# Changing an antibody Fv against dihydrodipicolinate reductase

The target was dihydrodipicolinate reductase from Roseibium sp.

Target sequence: MTRLAALLIPTLIAGSALAAETRLSGGEITALLPEITAKTYDTFQTFSEDGSTDYRASGRPSTGRWRVEDNRYCSTWNTGGTPIWTCYEVLRDGDTLIWVDPNGERTVNTIERK

Starting Fv, with its heavy chain (HC) and light chain (LC) each numbered sequentially: VH: EVQLVESGGGLVQPGGSLRLSCAASEFDISDYHMSWVRQAPGKGLEWVSVISALGRTYYADSVKGRFTISRDNSKNTLYLQMNSLRAEDTGVYYCARDKQGYFDYWGQGTLVTVSS VL: DIQMTQSPSSLSASVGDRVTITCQASQDVGLWLNWYQQKPGKAPKLLIFDITTLQTGVPSRFSASGSGTDFTFTISSLQPEDIATYYCHQSRNFRYTFGQGTRLEIK

Co-folded model of the target and the binder:
């Protein structure tokens, strides 16, 4: 018996929501990110092949650096201090791209070709 | 253990051509940027060219229009075609794996000598 | 292009000394600043990337700091095997440049 979430996943049950999602390899991340813009309701992020990334939340810009490590997307932000890197598993389902942080928390983006 | 092995260096006259190869093992070059870096005798390092994972190419001004970076992913091999060679192109040519802005593995280099 | 100027061009120091090398960029290089060691007759070896991050297997006596245009590389206690030339490298915007190198000798 499937839960109330029928064929598609309710947001409550981790893991069961991932049937359609594919984890990207490091090579797939490297090839994809420079070609897309990642968006949420009020955020916008672009990625350059040289490892730069520009992020805008509610019109406020941030700049940072990204790289791939161990099949994960890693980023740090230019705060003027020692860089602190955070690494994410990357899941893809069509035009949906998901960052999964070390605590398992998910950030869902819609992607568009640049 | 990642390995990069350059070959194709040698003695060539000014105006001549030479093709360098860099065979990679234990990783797929299509997943990384790949760079050529050269070093004239007794001098410092000079970046020459990079090919990105997506196949885009970039060159130092000193070689633009004369050198062509390329790769063959099926052979896991990076190339540098050098045309219209000049005496100032003399040096050891290294290939390097480029992790989006830093070179974590280097080959041992191949010597190119441009001399009459 | 971004010019990288290292200082000093060469230096001699004794085993156990603290050694400091500086690198100045003509423009802001952001986080795109790395350091390499090249021993005589050998290929370069990555020591530090992204300004401060030690490459795996690099001894903790090596460190670096800086931001923007001004960067510092330090060996806290010089060892005999540290005889080498050291290079800073900026890698912003696919127009890479190296500093001219700093040759380090042991007295």

All structures and binding outcomes here were computed, and none was measured.

## 1. LC F49->E

LC F49, a framework residue, rested against target R67. Binding was evaluated for LC F49->E, which was predicted to hurt it badly.

The variant could not be placed reliably on the target, so its contacts were unknown. Glutamate beside arginine might suggest a salt bridge, but the aromatic ring probably offered a packing surface that charge could not replace. The starting design remained the current lead.

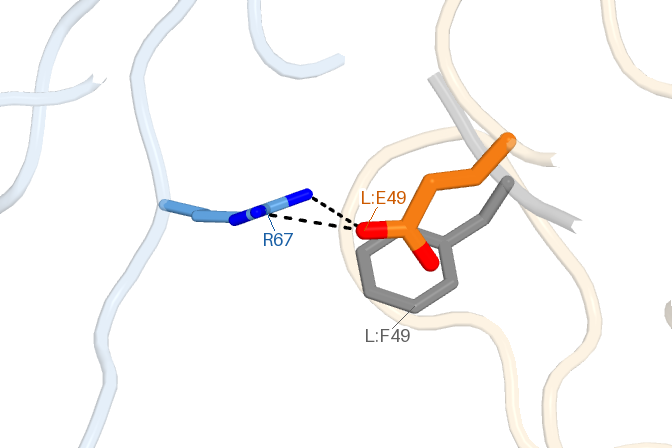
LC F49->E is shown with target R67, with the old side chain in gray, the new one in orange and the target in blue. The close-ups each come from a single predicted structure, whose polar contacts are dashed; only those that persist from model to model count as bonds in the text.

## 2. HC Q100->F + LC W32->N

HC Q100 in CDR-H3 hydrogen-bonded through its backbone to target R65 and touched target R67. LC W32 in CDR-L1 hydrogen-bonded to the backbone of target D50 and lay against target G51, S52 and R65. The pair of changes was strongly unfavorable for predicted binding.

No dependable binding geometry emerged, and both were dropped. Losing the broad indole or crowding CDR-H3 with a ring could each have been responsible.

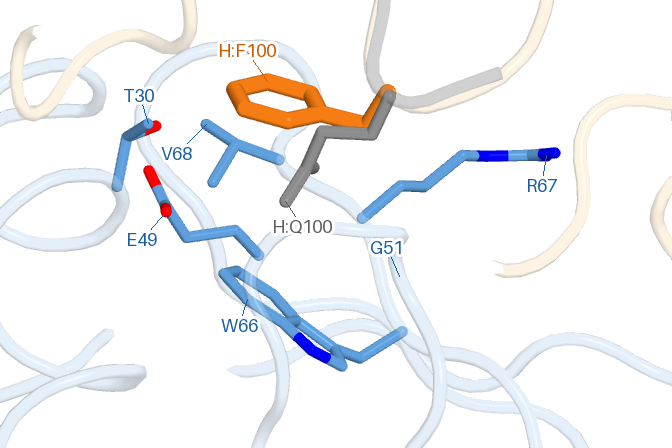
HC Q100->F is overlaid on the earlier pose, with target T30, E49, G51, W66, R67 and V68.

## 3. HC L54->A

HC L54 in CDR-H2 packed against target A31 and E49. So, HC L54->A versus the current lead: the variant was predicted to bind more weakly.

Its position on the target was uncertain. Alanine was probably too short to cover the surface that leucine reached, and leucine stayed.

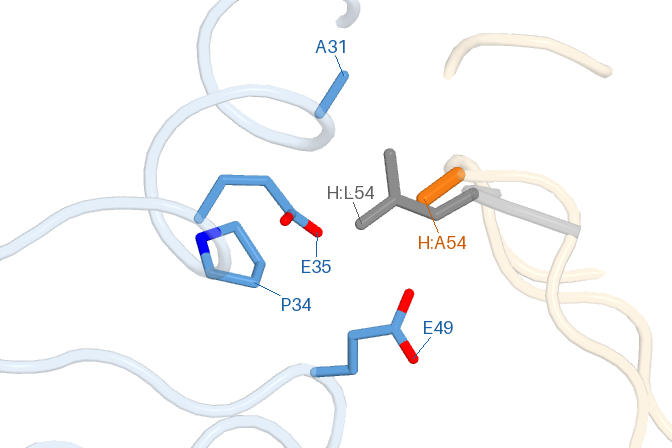
HC L54->A is shown with target A31, P34, E35 and E49.

## 4. HC R56->V

HC R56 in CDR-H2 formed salt bridges with target E35 and E49, and also leaned on the latter. Here was the call for HC R56->V: predicted binding was sharply down.

There was no trustworthy complex to inspect. Valine has neither the charge nor the reach to pair with those glutamates, which likely explained the loss. The change was discarded.

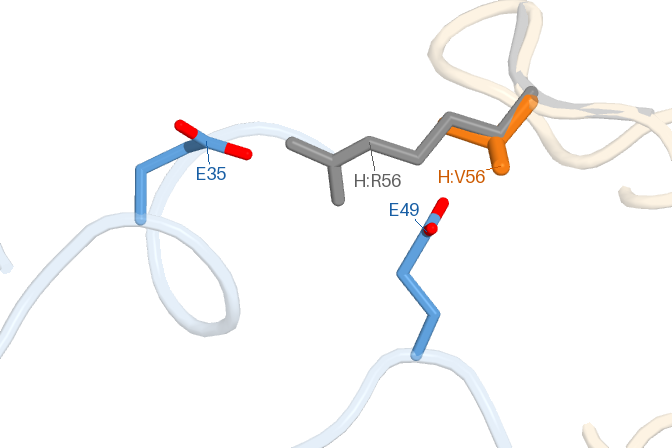
HC R56->V is overlaid on the earlier pose, with target E35 and E49.

## 5. HC R56->S

The same arginine, bridging target E35 and E49, was next replaced with a small polar residue. Following HC R56->S, the complex was predicted to be less stable.

Again the placement was unresolved. The penalty was milder than with valine, perhaps because serine suited a polar surface better, but neither supplied a positive charge. Arginine was retained.

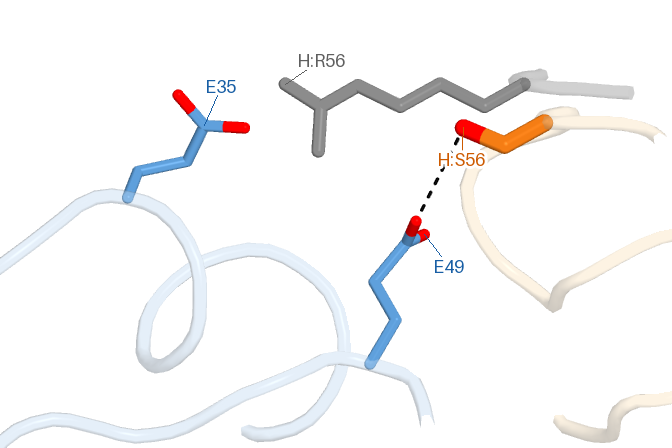
HC R56->S is shown with target E35 and E49.

## 6. LC D50->T

LC D50 in CDR-L2 made salt bridges with target R65 and R67 and touched target W85. Binding was evaluated for LC D50->T, which helped greatly in the prediction.

Threonine hydrogen-bonded to target R65 and packed against target P83 and W85, while LC L31 gained contact with target G64 and N78. There were apparent costs too: HC K99 came near the like-charged target R67, and HC R56 lost its bridge to target E35.

A plausible reading was that a carboxylate was costly to bury beside proline and tryptophan, whereas threonine offered them a methyl group and kept a hydroxyl for the arginine. This variant became the current lead.

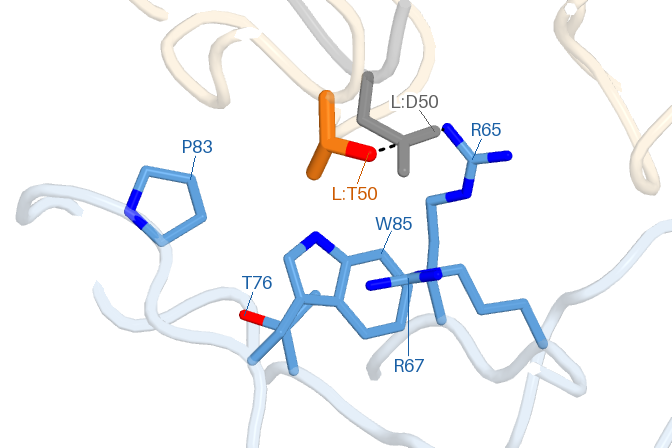
LC D50->T is shown with target R65, R67, T76, P83 and W85.

## 7. LC L31->I

LC L31 in CDR-L1 nestled among target G64, R65, N78 and P83, with a backbone hydrogen bond to that arginine. LC L31->I was highly unfavorable for modelled binding.

The variant had no well-defined bound arrangement. Isoleucine matches leucine in size but branches closer to the backbone, so shape probably mattered here beyond hydrophobicity. Leucine was kept.

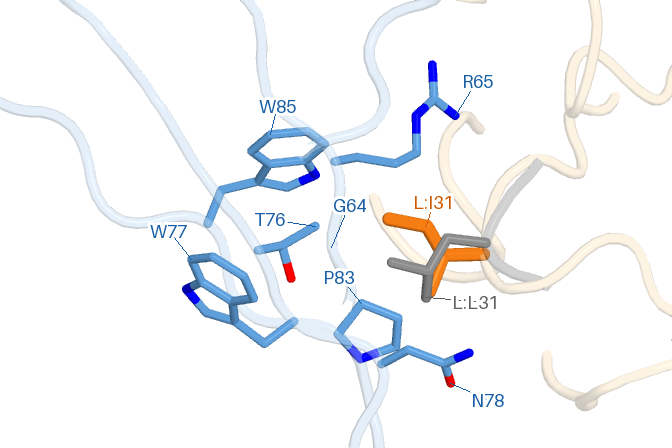
LC L31->I is overlaid on the earlier pose, with target G64, R65, T76, W77, N78, P83 and W85.

## 8. HC A53->G

HC A53 in CDR-H2 only grazed target T30 and E49. Set against the current lead, the HC A53->G variant was expected to bind more weakly.

Glycine kept just a faint contact with target E49, a difference too small to explain much. Extra flexibility may have loosened the loop carrying HC L54 and R56. Alanine stayed.

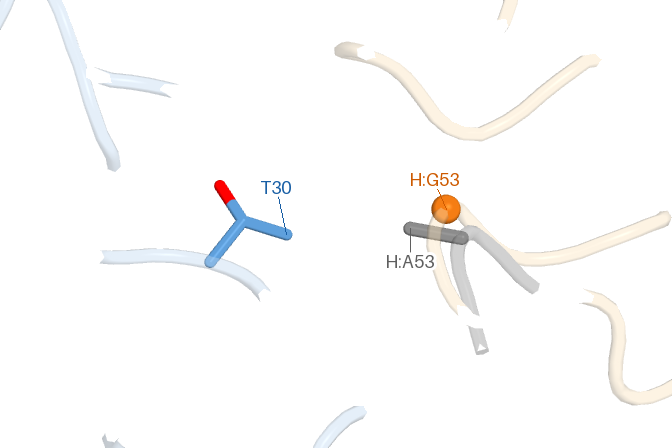
HC A53->G is shown with target T30.

## 9. LC N34->D

LC N34 in CDR-L1 made only marginal contact with target R65. The call for LC N34->D: computed binding was up.

Aspartate formed a salt bridge with target R65. Being almost the same shape as asparagine, it likely added attraction without requiring much rearrangement. It joined LC T50 in the current lead.

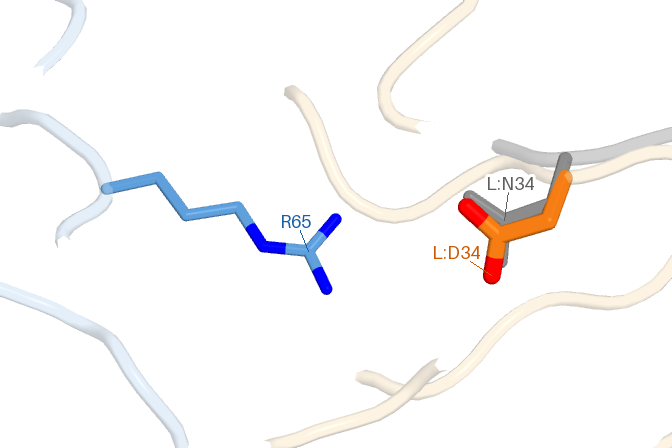
LC N34->D is shown with target R65.

## 10. HC L54->I + LC L33->F

HC L54 now covered target A31, P34, E35 and E49, while LC L33 in CDR-L1 hardly reached target R65. Following the two changes, the modelled complex was less stable.

HC I54 kept only target A31 and E49, and LC F33 remained peripheral. HC R56 stopped packing against target E49, and LC T53 lost a hydrogen bond to target W85. Reduced coverage at HC position 54 would fit the alanine result, but the larger LC ring might also have disturbed its surroundings. Neither change was carried forward.

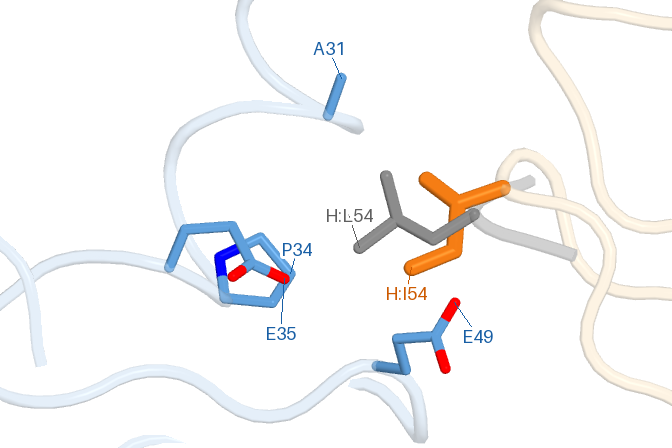
HC L54->I is shown with target A31, P34, E35 and E49.

## 11. LC W32->D + LC T50->E

LC W32 hydrogen-bonded to the backbone of target D50 and lay against target S52 and R65. LC T50 hydrogen-bonded to target R65 and contacted target P83 and W85. Binding was evaluated for the pair, which was predicted to hurt it severely.

No reliable structure of the complex resulted. Both changes traded packing groups for carboxylates, perhaps crowding negative charge near LC D34 and target D50 as well. Their effects could not be separated, and both were dropped.

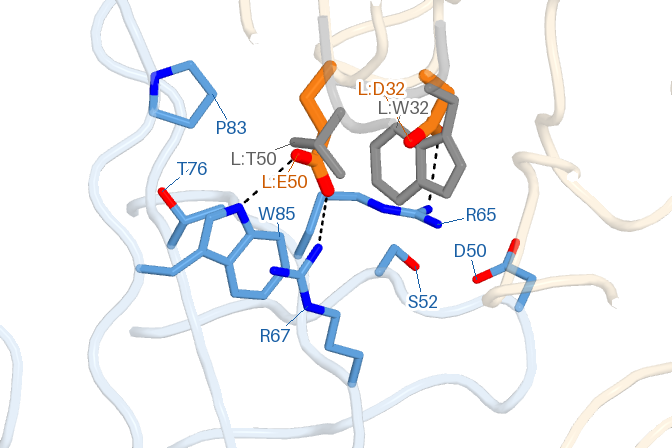
LC W32->D + LC T50->E is shown with target D50, S52, R65, R67, T76, P83 and W85.

## 12. HC D31->E

HC D31 in CDR-H1 sat against target G27. HC D31->E was roughly neutral for predicted binding.

Glutamate kept the same contact, suggesting room for either length. The salt bridge from LC D34 to target R65 disappeared without an evident cost, a reason for caution about reading too much into any one modelled contact. The current lead was unchanged.

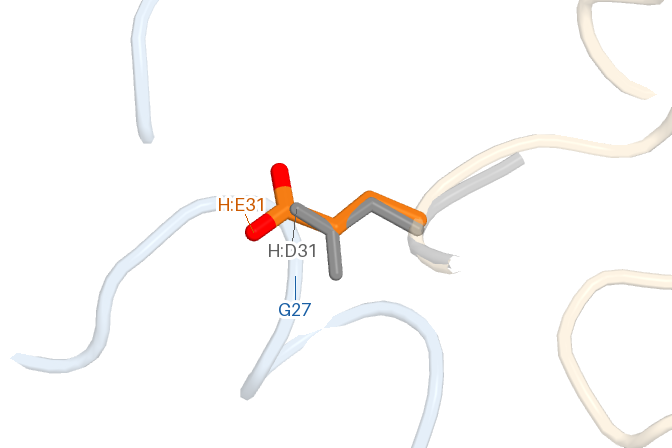
HC D31->E is shown with target G27.

## 13. LC L31->I + LC T52->S

LC L31 contacted target G64, R65, T76, N78 and P83, and LC T52 in CDR-L2 rested on target T82. So, this double variant versus the current lead: it was predicted to bind far more weakly.

LC I31 kept the backbone hydrogen bond to target R65 but lost target G64, and LC S52 only skimmed target T82 and P83. LC S91 gained a hydrogen bond to target R65. However, the salt bridge from HC K99 to target E69 vanished, as did the hydrogen bonds from HC Q100 to target R65 and from LC W32 to target D50.

Isoleucine alone had been very damaging in trial 7, making it the likelier cause, though serine may have contributed. Both were discarded.

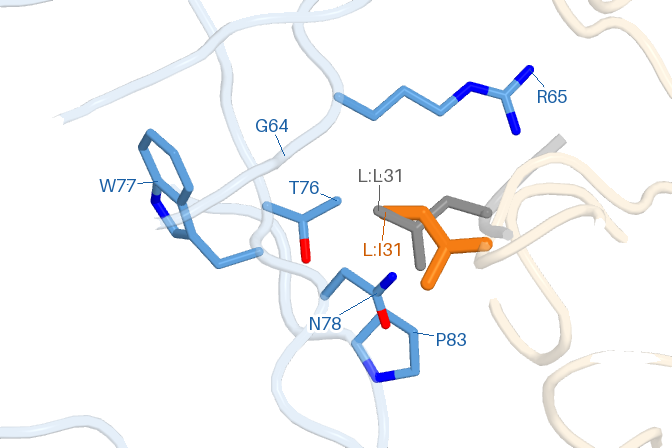
LC L31->I is shown with target G64, R65, T76, W77, N78 and P83.

## 14. LC W32->F + LC S91->A

LC W32 lay against target S52 and R65 and hydrogen-bonded to the backbone of target D50. LC S91 in CDR-L3 just brushed target R65. Here was the call for the pair: predicted binding was up.

LC F32 packed against target G51, S52 and R65, while LC A91 only lightly touched target D50 and R65. LC T50 added packing against target R65, and LC N93 gained a backbone hydrogen bond to target D50. HC Q100 lost its hydrogen bonds to target E49 and R65.

Together with the asparagine and aspartate variants, this suggested that a ring at LC position 32 mattered more than the indole hydrogen bond. Still, neither change was tested alone, so neither could take the credit. Both entered the current lead.

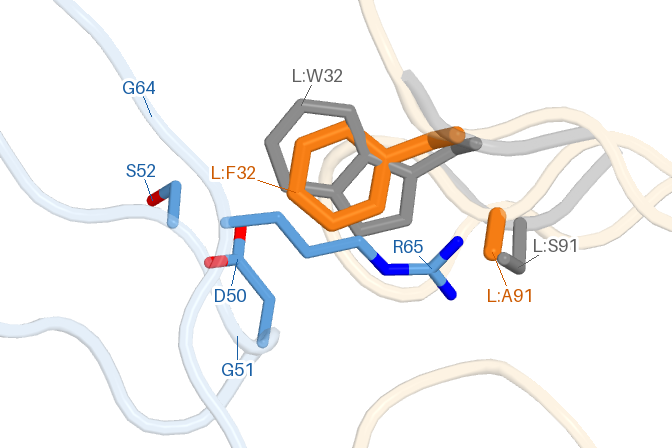
LC W32->F + LC S91->A is shown with target D50, G51, S52, G64 and R65.

## 15. LC N93->L

LC N93 in CDR-L3 hydrogen-bonded through its backbone to target D50. Following LC N93->L, the complex was predicted to be about equally stable.

Leucine preserved that bond, presumably because a main-chain contact depended little on the side chain. The change was not adopted.

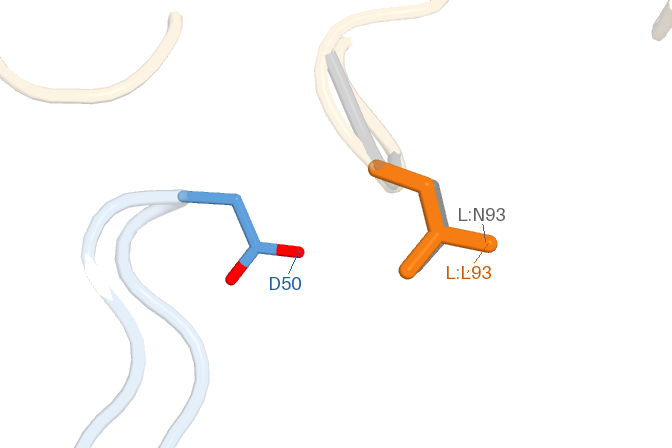
LC N93->L is shown with target D50.

## The final design and what the predictions favored

The best design came from trial 14 and carried LC W32->F + LC N34->D + LC D50->T + LC S91->A. It was predicted to bind far better than the start, with a confidently modelled interface.

Final sequence: VH: EVQLVESGGGLVQPGGSLRLSCAASEFDISDYHMSWVRQAPGKGLEWVSVISALGRTYYADSVKGRFTISRDNSKNTLYLQMNSLRAEDTGVYYCARDKQGYFDYWGQGTLVTVSS VL: DIQMTQSPSSLSASVGDRVTITCQASQDVGLFLDWYQQKPGKAPKLLIFTITTLQTGVPSRFSASGSGTDFTFTISSLQPEDIATYYCHQARNFRYTFGQGTRLEIK

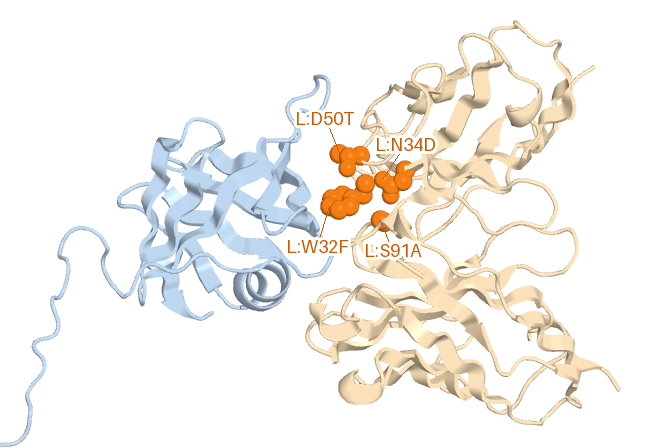
The whole final complex is shown with the target in pale blue, the binder in pale orange and the side chains that differ from the start as orange spheres.

Around target R65, R67, P83 and W85, the predictions favored close packing with selectively placed charge. That meant leucine at LC 31, aromatic rings at LC 32 and 49, threonine at LC 50 and aspartate at LC 34. Phenylalanine at LC 32 and alanine at LC 91 were supported only as a pair.

Around target E35 and E49, they favored the original CDR-H2, with arginine at HC 56 for charge, leucine at HC 54 for coverage and alanine over glycine at HC 53. HC 31 and LC 93 each tolerated the one substitution tried.

The predictions argued against shrinking those HC side chains, swapping the interface leucines for isoleucine, or adding acids merely because a target arginine was close. Negative charge helped where it replaced a similarly shaped residue with little contact, whereas variants that gave up packing for it fared much worse.